The starting design is an antibody Fv directed at the Arabidopsis thaliana cytochrome b561, DM13 and DOMON domain-containing protein At5g54830, of which the sequence here may be a single domain. Nothing is measured experimentally: structures and binding effects alike are computational predictions.

Target sequence: SSLIGHESEFKMLQHQLRGVFTVVDDCSFRVSRFDMLSGSEVHWWGAMSSDFDNMTNDGFVISDQKLNQTFKNSSFIVRLLGNVTWDKLGVVSVWDLPTASDFGHVLLS

Starting design: VH: QVQLQQSGPRLVRPSQTLSLTCAISGDSVSRHTAVWNWIRQSPSRGLEWLGYTYYRSKWHNDYAVSVKSRITVNPDTSRNQFTLQLNSVTPEDTALYYCARGTRHWAFDYWGQGTLVTVSS VL: QSALTQPASVSGSPGQSITISCTGTSSDVGNYNYVSWYQQHPDKAPKVLLYYVSNQPSGVSSRFSGSKSGNTASLTISGLQAEDQADYHCSSYTSSETLVFGGGTKLTVL

Backbone model:
């Protein structure tokens, strides 16, 4: 994908979310210096745009790696689910499911 | 205008199942941003959150630790309502039961009228 | 024993300001901003006054304001009126129990 090497910082919206997002290859990204206060049921979330209705109604889980703890200055690789490709994503968000809330996101285009 | 209308029996015997219904008007039980809760109130314990149901692609639940082994909260989309089922009740379950809509900020912006349930022989 | 500590009662005279506290821990009030306040008149369901510490829902008087410092959230009622006589409850998200309430505060308007 032409997105390999893309790097940007998460837009901080809630739960003290911070970090650097880097596309590593066709099926994974890295987060670095990642901070987040724990939430209720938090997912790596994908959508075509950061518009609230799009994120809520048409967004989807992009990785099954757990976000069920508080993170502080953490770095790790996140692997995309097998049916998820970079061309289906305009945004990657850290999303809390019960509250339908965007803790923070990166734009991929 | 969102309104929550409760129904169910007011007297339940120990060891039986307490069942209450909350009918919703002005909103949908499956609306993607709402969370549908049961809360009870007693003089000795005050307000206690019991559990919720919500729809995000499928139905999800969470329950308070204190009742988790005995509680079920179920949606009914055809009637636009949700129910509380609390099994194996004791007199300590005597309380005023409320249903409530939860918001994205963990607040309860609409409440049912309340149902006082007495558990006794 | 409620998870959040509120004074059992407070009182004030019409026109005065009063403050009701809600003390929790770093696992709820301290680290999160999911604090809400509810007014409950006798024989009525609670009604939300504030959410997210200080936000007012539509239709709620600006006389109700909220703040927090450390592990303590505060509800302030300015220009106290007779109709403010009621029970007041706080609530918070908590990482361990999902949602918890304070024990409630009875406000008497003298």
């Amino acid at each position: 994908s032409s997105l390999i090497g893309h790097e940007s910082e998460f837009k901080m919206l809630q739960h003290q979310l911070r970090g650097v997002f880097t596309v590593v290859d066709d099926c994974s990204f890295r987060v670095s210096r990642f901070d987040m206060l724990s939430g209720s049921e938090v997912h790596w979330w994908g959508a075509m745009s950061s518009d609230f209705d799009n994120m809520t109604n048409d967004g989807f889980v992009i990785s099954d790696q757990k976000l069920n703890q508080t993170f502080k200055n953490s770095s790790f690789i996140v692997r995309l689910l097998g049916n998820v490709t970079w061309d289906k994503l305009g945004v990657v968000s850290v999303w809390d499911l019960p509250t339908a809330s965007d803790f923070g996101h990166v734009l991929l285009s | 205008q969102v309104q929550l209308q409760q129904s169910g029996p007011r007297l339940v015997r120990p060891s039986q199942t307490l069942s209450l219904t909350c009918a919703i008007s002005g909103d949908s039980v499956s609306r993607h941003t709402a969370v549908w809760n049961w809360i009870r109130q007693s003089p000795s314990r005050g307000l206690e959150w019991l559990g919720y149901t919500y729809y995000r692609s499928k139905w999800h639940n969470d329950y308070a630790v204190s009742v988790k082994s005995r509680i079920t909260v179920n949606p009914d989309t055809s009637r636009n309502q949700f129910t509380l089922q609390l099994n194996s009740v004791t007199p300590e379950d005597t309380a005023l039961y409320y249903c409530a809509r939860g918001t994205r900020h963990w607040a309860f912006d609409y409440w049912g009228q309340g149902t006082l349930v007495t558990v006794s022989s | 024993q409620s998870a959040l500590t509120q004074p059992a009662s407070v009182s004030g005279s019409p026109g005065q300001s009063i403050t009701i506290s809600c003390t929790g821990t770093s696992s709820d009030v301290g680290n999160y901003n999911y604090v809400s306040w509810y007014q409950q008149h006798p024989d009525k369901a609670p009604k939300v006054l504030l959410y997210y510490v200080s936000n007012q829902p539509s239709g709620v008087s600006s006389r109700f304001s909220g703040s927090k410092s450390g592990n303590t959230a505060s509800l302030t009622i300015s220009g106290l009126q007779a109709e403010d006589q009621a029970d007041y409850h706080c609530s918070s998200y908590t990482s361990s129990e999902t949602l918890v309430f304070g024990g409630g505060t009875k406000l008497t308007v003298l």

Numbering is sequential along each chain and follows no antibody scheme. Antibody residues are marked heavy or light, and unmarked residues belong to the target.

In CDR-H1, heavy H32 hydrogen-bonds to N57 and heavy T33 rests on F52, both helical target residues. In CDR-H2, heavy Y54 and heavy R56 meet the loop at L97 and P98. In CDR-H3, heavy R104 reaches F52, T99 and A100, while heavy W106 lies against S40, P98 and T99. Light Y32, light Y34 and light Y93 together cover the loop residues Q14, H15 and L37 to S40. Each mutant is made from, and compared with, the parent sequence, meaning the best design so far.

## Heavy Y54V

Heavy Y54 hydrogen-bonds to E41 and lies against L97 and P98. In summary, valine here is a large predicted setback, and the parent sequence stays. The mutant cannot be placed reliably on the target, so its contacts are unknown. A short, branched side chain probably cannot replace the ring's broad contact with the loop.

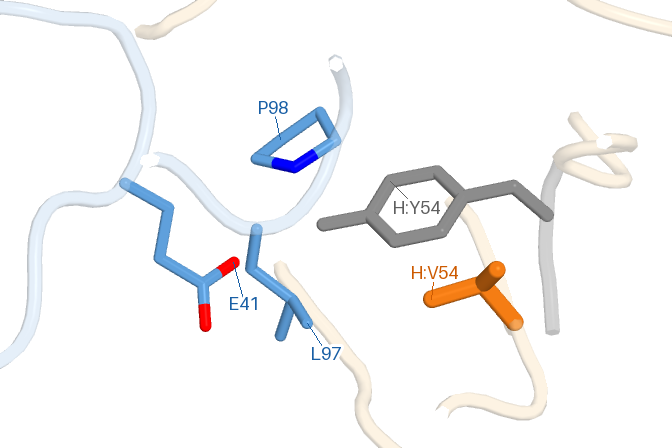
Heavy Y54V, with the old side chain in gray, the new one in orange, and target residues E41, L97 and P98 in blue. Dashes in these pictures mark polar contacts in a single prediction; some don't hold up in repeat predictions, and the text doesn't count them.

## Heavy H32D

Aspartate replaces heavy H32, the hydrogen-bond partner of N57. The computed classification is affinity-reducing, and the mutation is dropped. The aspartate only grazes T56, N57 and A100. Heavy T33 leaves F52 and heavy R104 loses its bonds to the target backbone. These losses, with the missing N57 bond, seem to outweigh gains such as a bond from heavy H60 to E41.

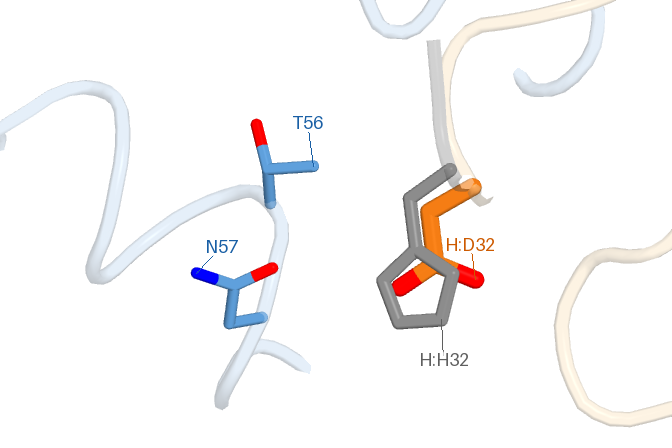
Heavy H32D beside target T56 and N57.

## Heavy H32F

The same histidine, bonded to N57, now becomes phenylalanine. Predicted affinity turns out probably lower, so the parent sequence stands. The new ring makes only faint contact with N57. Light Y32 gains packing against S38, but heavy T33 slips off F52 and heavy Y54 off L97. A likely drawback is that phenylalanine has no polar group to offer the N57 amide.

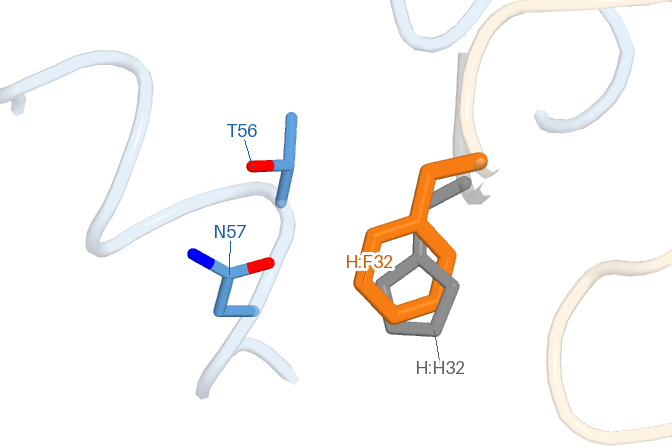
Heavy H32F with target T56 and N57.

## Heavy H32N

Asparagine takes the place of heavy H32 opposite N57. Under this variant, interaction with the target is predicted to be favoured, and heavy H32N enters the parent sequence. The asparagine keeps the N57 hydrogen bond and settles against T56, while heavy V35 meets P98. A compact, neutral side chain that can both donate and accept hydrogen bonds appears to suit this spot.

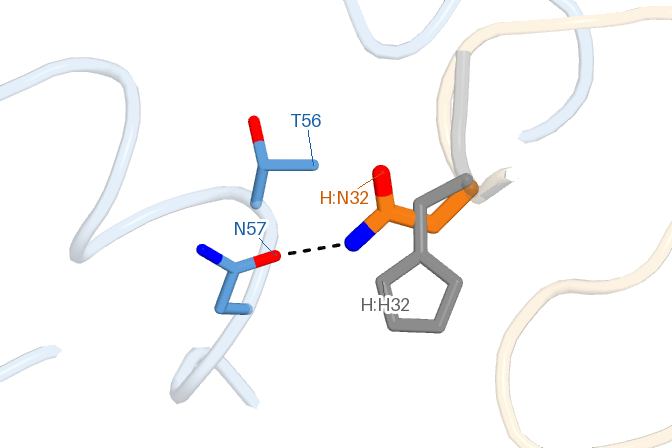
Heavy H32N next to target T56 and N57.

## Light N31F

Light N31, in CDR-L1, only brushes Q16 and L37. Its replacement by phenylalanine amounts to a large predicted setback and is not kept. No trustworthy bound structure emerges. The faint original contacts do not explain so large an effect, though a bulky ring might disturb the loop carrying light Y32 and light Y34.

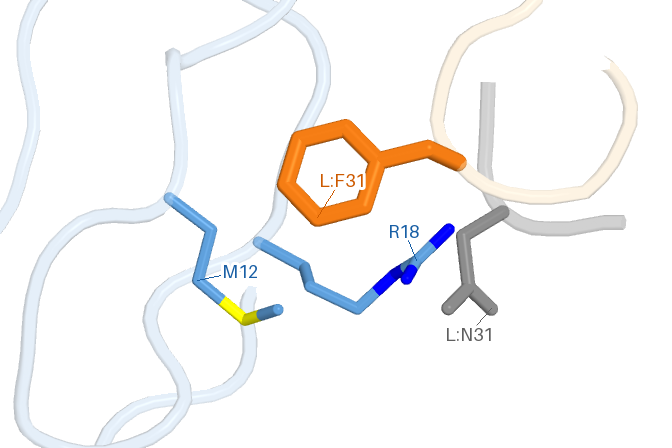
Light N31F near target M12 and R18, with the old binder overlaid on the new pose.

## Light E97Q

Light E97, in CDR-L3, has no lasting contact with the target and becomes glutamine. The prediction classes this mutant as roughly affinity-neutral, leaving the parent sequence as it is. The glutamine bonds to the backbone of G39 and S40, and both it and light Y93 lean on S40. However, light Y32 loses its packing with L37 and light Y34 with H15, so gains and losses may cancel.

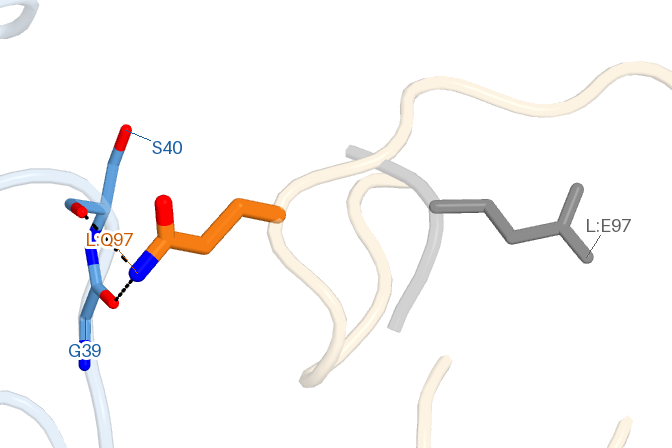
Light E97Q at target G39 and S40, with the old binder overlaid on the new pose.

## Light E97N

The same unengaged glutamate becomes asparagine. Computed affinity turns out essentially unchanged, and the mutation is set aside. The shorter amide finds no steady partner either, perhaps for lack of reach. Heavy H60 gains contact with L97 and light Y93 a bond to S40, while heavy Y52 loses its S40 bond, heavy R104 its T99 packing and light Y32 its L37 packing.

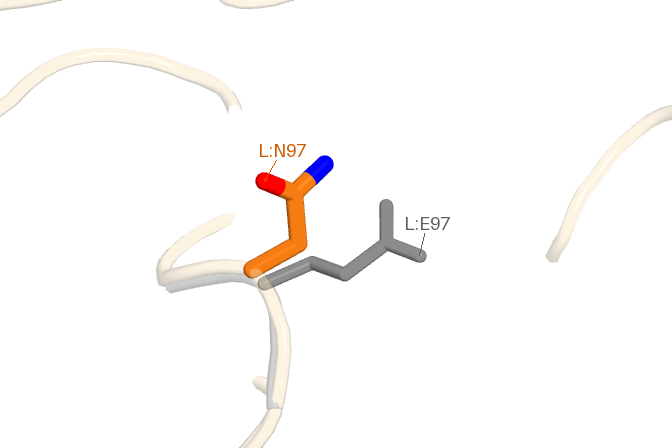
Light E97N, with no target residue near enough to draw.

## Light E97H

Histidine now replaces light E97, which still lacks a steady target partner. Under this variant, binding is expected to be slightly favoured, and light E97H is carried forward. The ring lies along S38, G39 and S40, hydrogen-bonding to S38 and the G39 backbone. Light N31 closes on L37 and light Y93 gains a bond to S40. A polar ring seems to fit this serine- and glycine-rich loop. The benefit may be small because light Y93 gives up G39 and heavy Y52 loses its S40 bond.

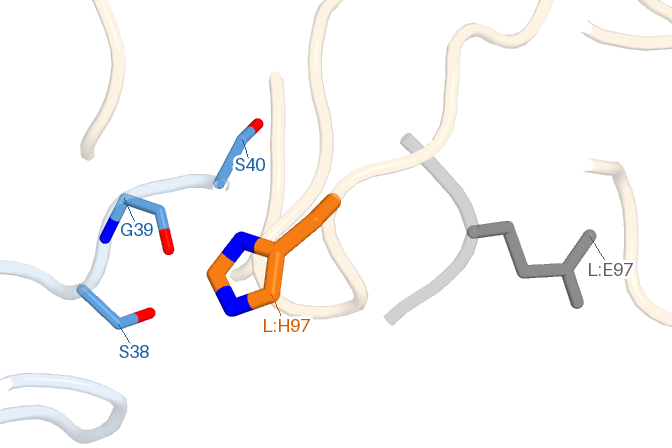
Light E97H along target S38, G39 and S40, with the old binder overlaid on the new pose.

## Heavy Y52A

Heavy Y52, in CDR-H2, now only skims S40 and P98, and is cut back to alanine. The prediction comes to a large setback, so tyrosine stays. The mutant has no dependable placement on the target. Direct contacts hardly account for this, but the ring may brace neighbouring side chains that do touch the target.

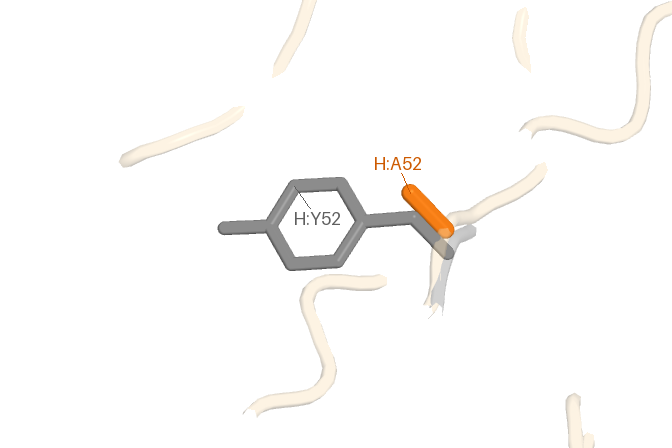
Heavy Y52A, with the old binder overlaid on the new pose and no target residue close enough to show.

## Heavy H60M

Heavy H60, in CDR-H2, hydrogen-bonds to E41 in the parent sequence. With methionine here, the computed classification is about affinity-neutral, and the mutation is not adopted. Methionine rests against E41 without bonding to it. Heavy Y54 also loses its E41 bond, and heavy T33 and heavy R104 part from F52. The even result suggests that hydrogen bonds to E41 contribute little, or that packing can replace them.

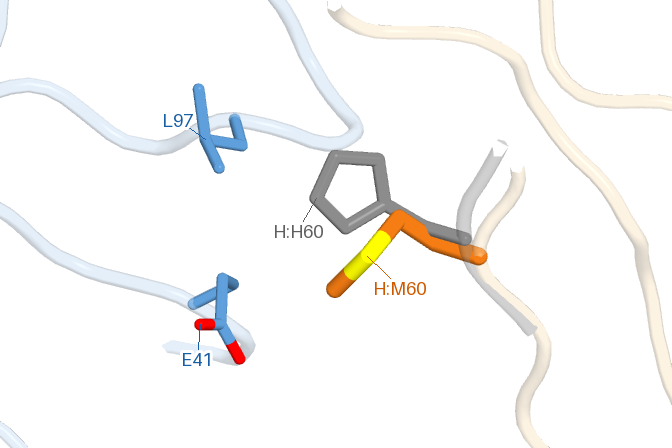
Heavy H60M beside target E41 and L97.

## Heavy H60F

Phenylalanine replaces the same E41-bonded histidine. Predicted affinity turns out much higher, and heavy H60F joins the parent sequence. The ring presses against both E41 and L97, and heavy R56 gains packing with P98, although heavy Y54 again loses its E41 bond. The likely advantage is hydrophobic cover for L97, which methionine does not supply, with the F52 contacts left intact.

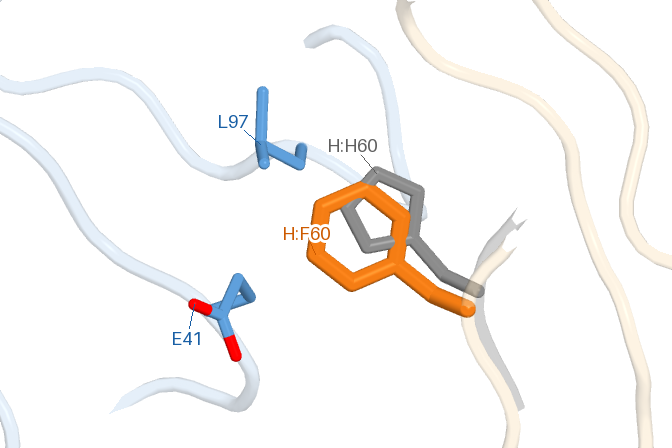
Heavy H60F with target E41 and L97.

## Heavy R104M

Heavy R104 lies against F52 and T99 and hydrogen-bonds to the backbone of T99 and A100. Under the methionine variant, interaction is predicted to be strongly disfavoured, so arginine is retained. Methionine touches F52, T99 and A100 but makes none of those bonds. Light H97 also loses its bond to S38, which pairs with the light S95 backbone instead. Packing alone apparently cannot replace arginine's hydrogen-bond donors.

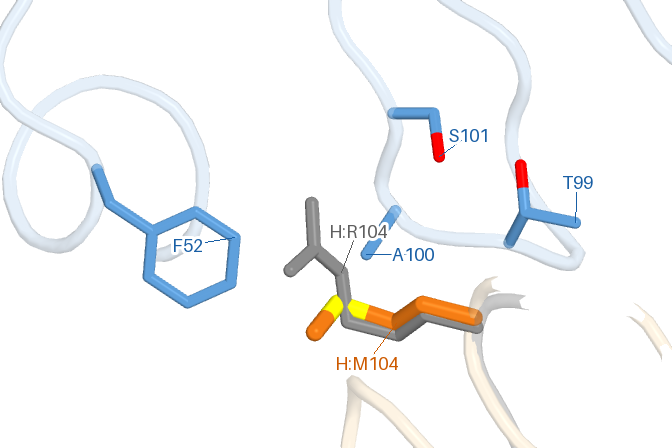
Heavy R104M among target F52, T99, A100 and S101.

## Light Y93L

Light Y93, in CDR-L3, hydrogen-bonds to the side chain and backbone of S40. In summary, leucine here is a major computed setback and is discarded. No bound arrangement is predicted with confidence. Leucine lacks both the hydroxyl that bonds to S40 and the ring that positions it, and either loss could be responsible.

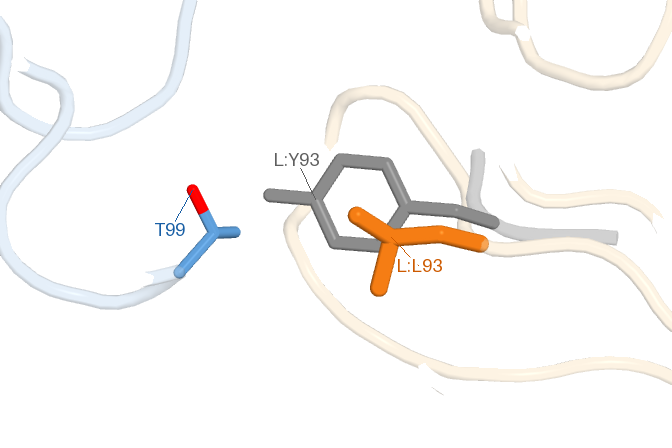
Light Y93L near target T99, with the old binder overlaid on the new pose.

## Heavy Y54M

Heavy Y54, no longer bonded to E41 but still resting on L97 and P98, becomes methionine. The mutant is modelled as strongly affinity-reducing, and the parent sequence is unchanged. As with valine, its position on the target is uncertain. Since the E41 bond is already gone, the loss points to the flat aromatic ring as the feature that probably matters.

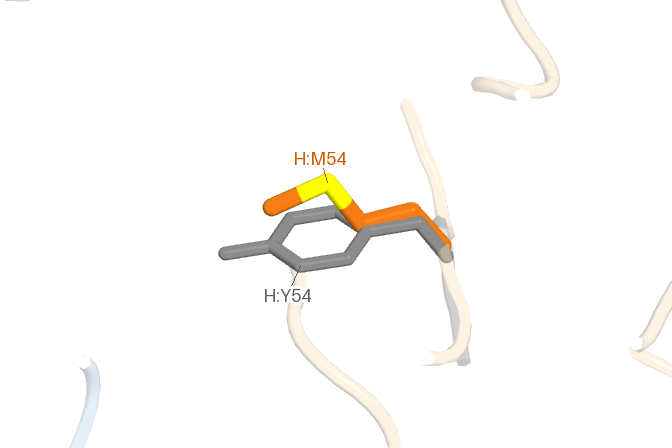
Heavy Y54M, with the old binder overlaid on the new pose and no target residue within drawing range.

## The resulting design

The best design carries heavy H32N/H60F and light E97H. It is predicted to bind far better than the start, and its interface is modelled with confidence.

Final sequence: VH: QVQLQQSGPRLVRPSQTLSLTCAISGDSVSRNTAVWNWIRQSPSRGLEWLGYTYYRSKWFNDYAVSVKSRITVNPDTSRNQFTLQLNSVTPEDTALYYCARGTRHWAFDYWGQGTLVTVSS VL: QSALTQPASVSGSPGQSITISCTGTSSDVGNYNYVSWYQQHPDKAPKVLLYYVSNQPSGVSSRFSGSKSGNTASLTISGLQAEDQADYHCSSYTSSHTLVFGGGTKLTVL

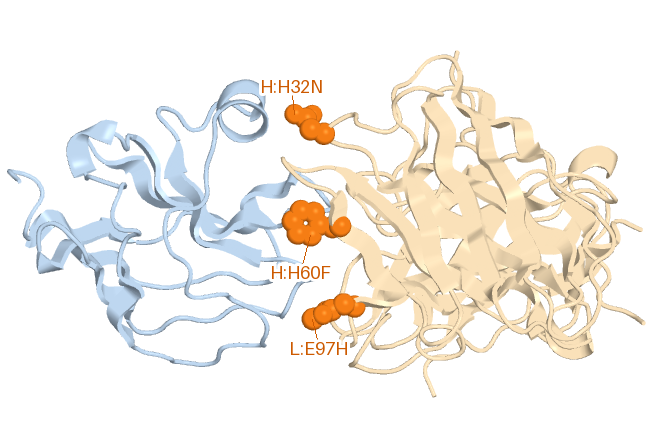
The whole final complex, with the target in pale blue, the binder in pale orange, and heavy N32, heavy F60 and light H97 as orange spheres.

## What this target wants

Around L97 and P98, the predictions favour aromatic cover from heavy Y54, heavy F60 and heavy W106, with heavy R56 bonding to the backbone. This packing appears more valuable than hydrogen bonds to E41. At T99 and A100 they favour heavy R104, which both packs and donates hydrogen bonds to the backbone. Opposite N57, heavy position 32 does best with a small, neutral amide.

Along S38 to S40, the preference is for rings that can hydrogen-bond: light Y93 and, more modestly, light H97. Light Y32 and light Y34 extend the interface towards H15, although their roles, like those of heavy R56 and heavy W106, are inferred from contacts alone.

The predictions argue against trading heavy Y52, heavy Y54 or light Y93 for aliphatic residues, removing the donors of heavy R104, or placing a bulky ring at light position 31. Aspartate, and probably phenylalanine, should be avoided at heavy position 32. A residue with little direct contact is not necessarily free to change, and a new contact may bring no predicted gain when others are lost.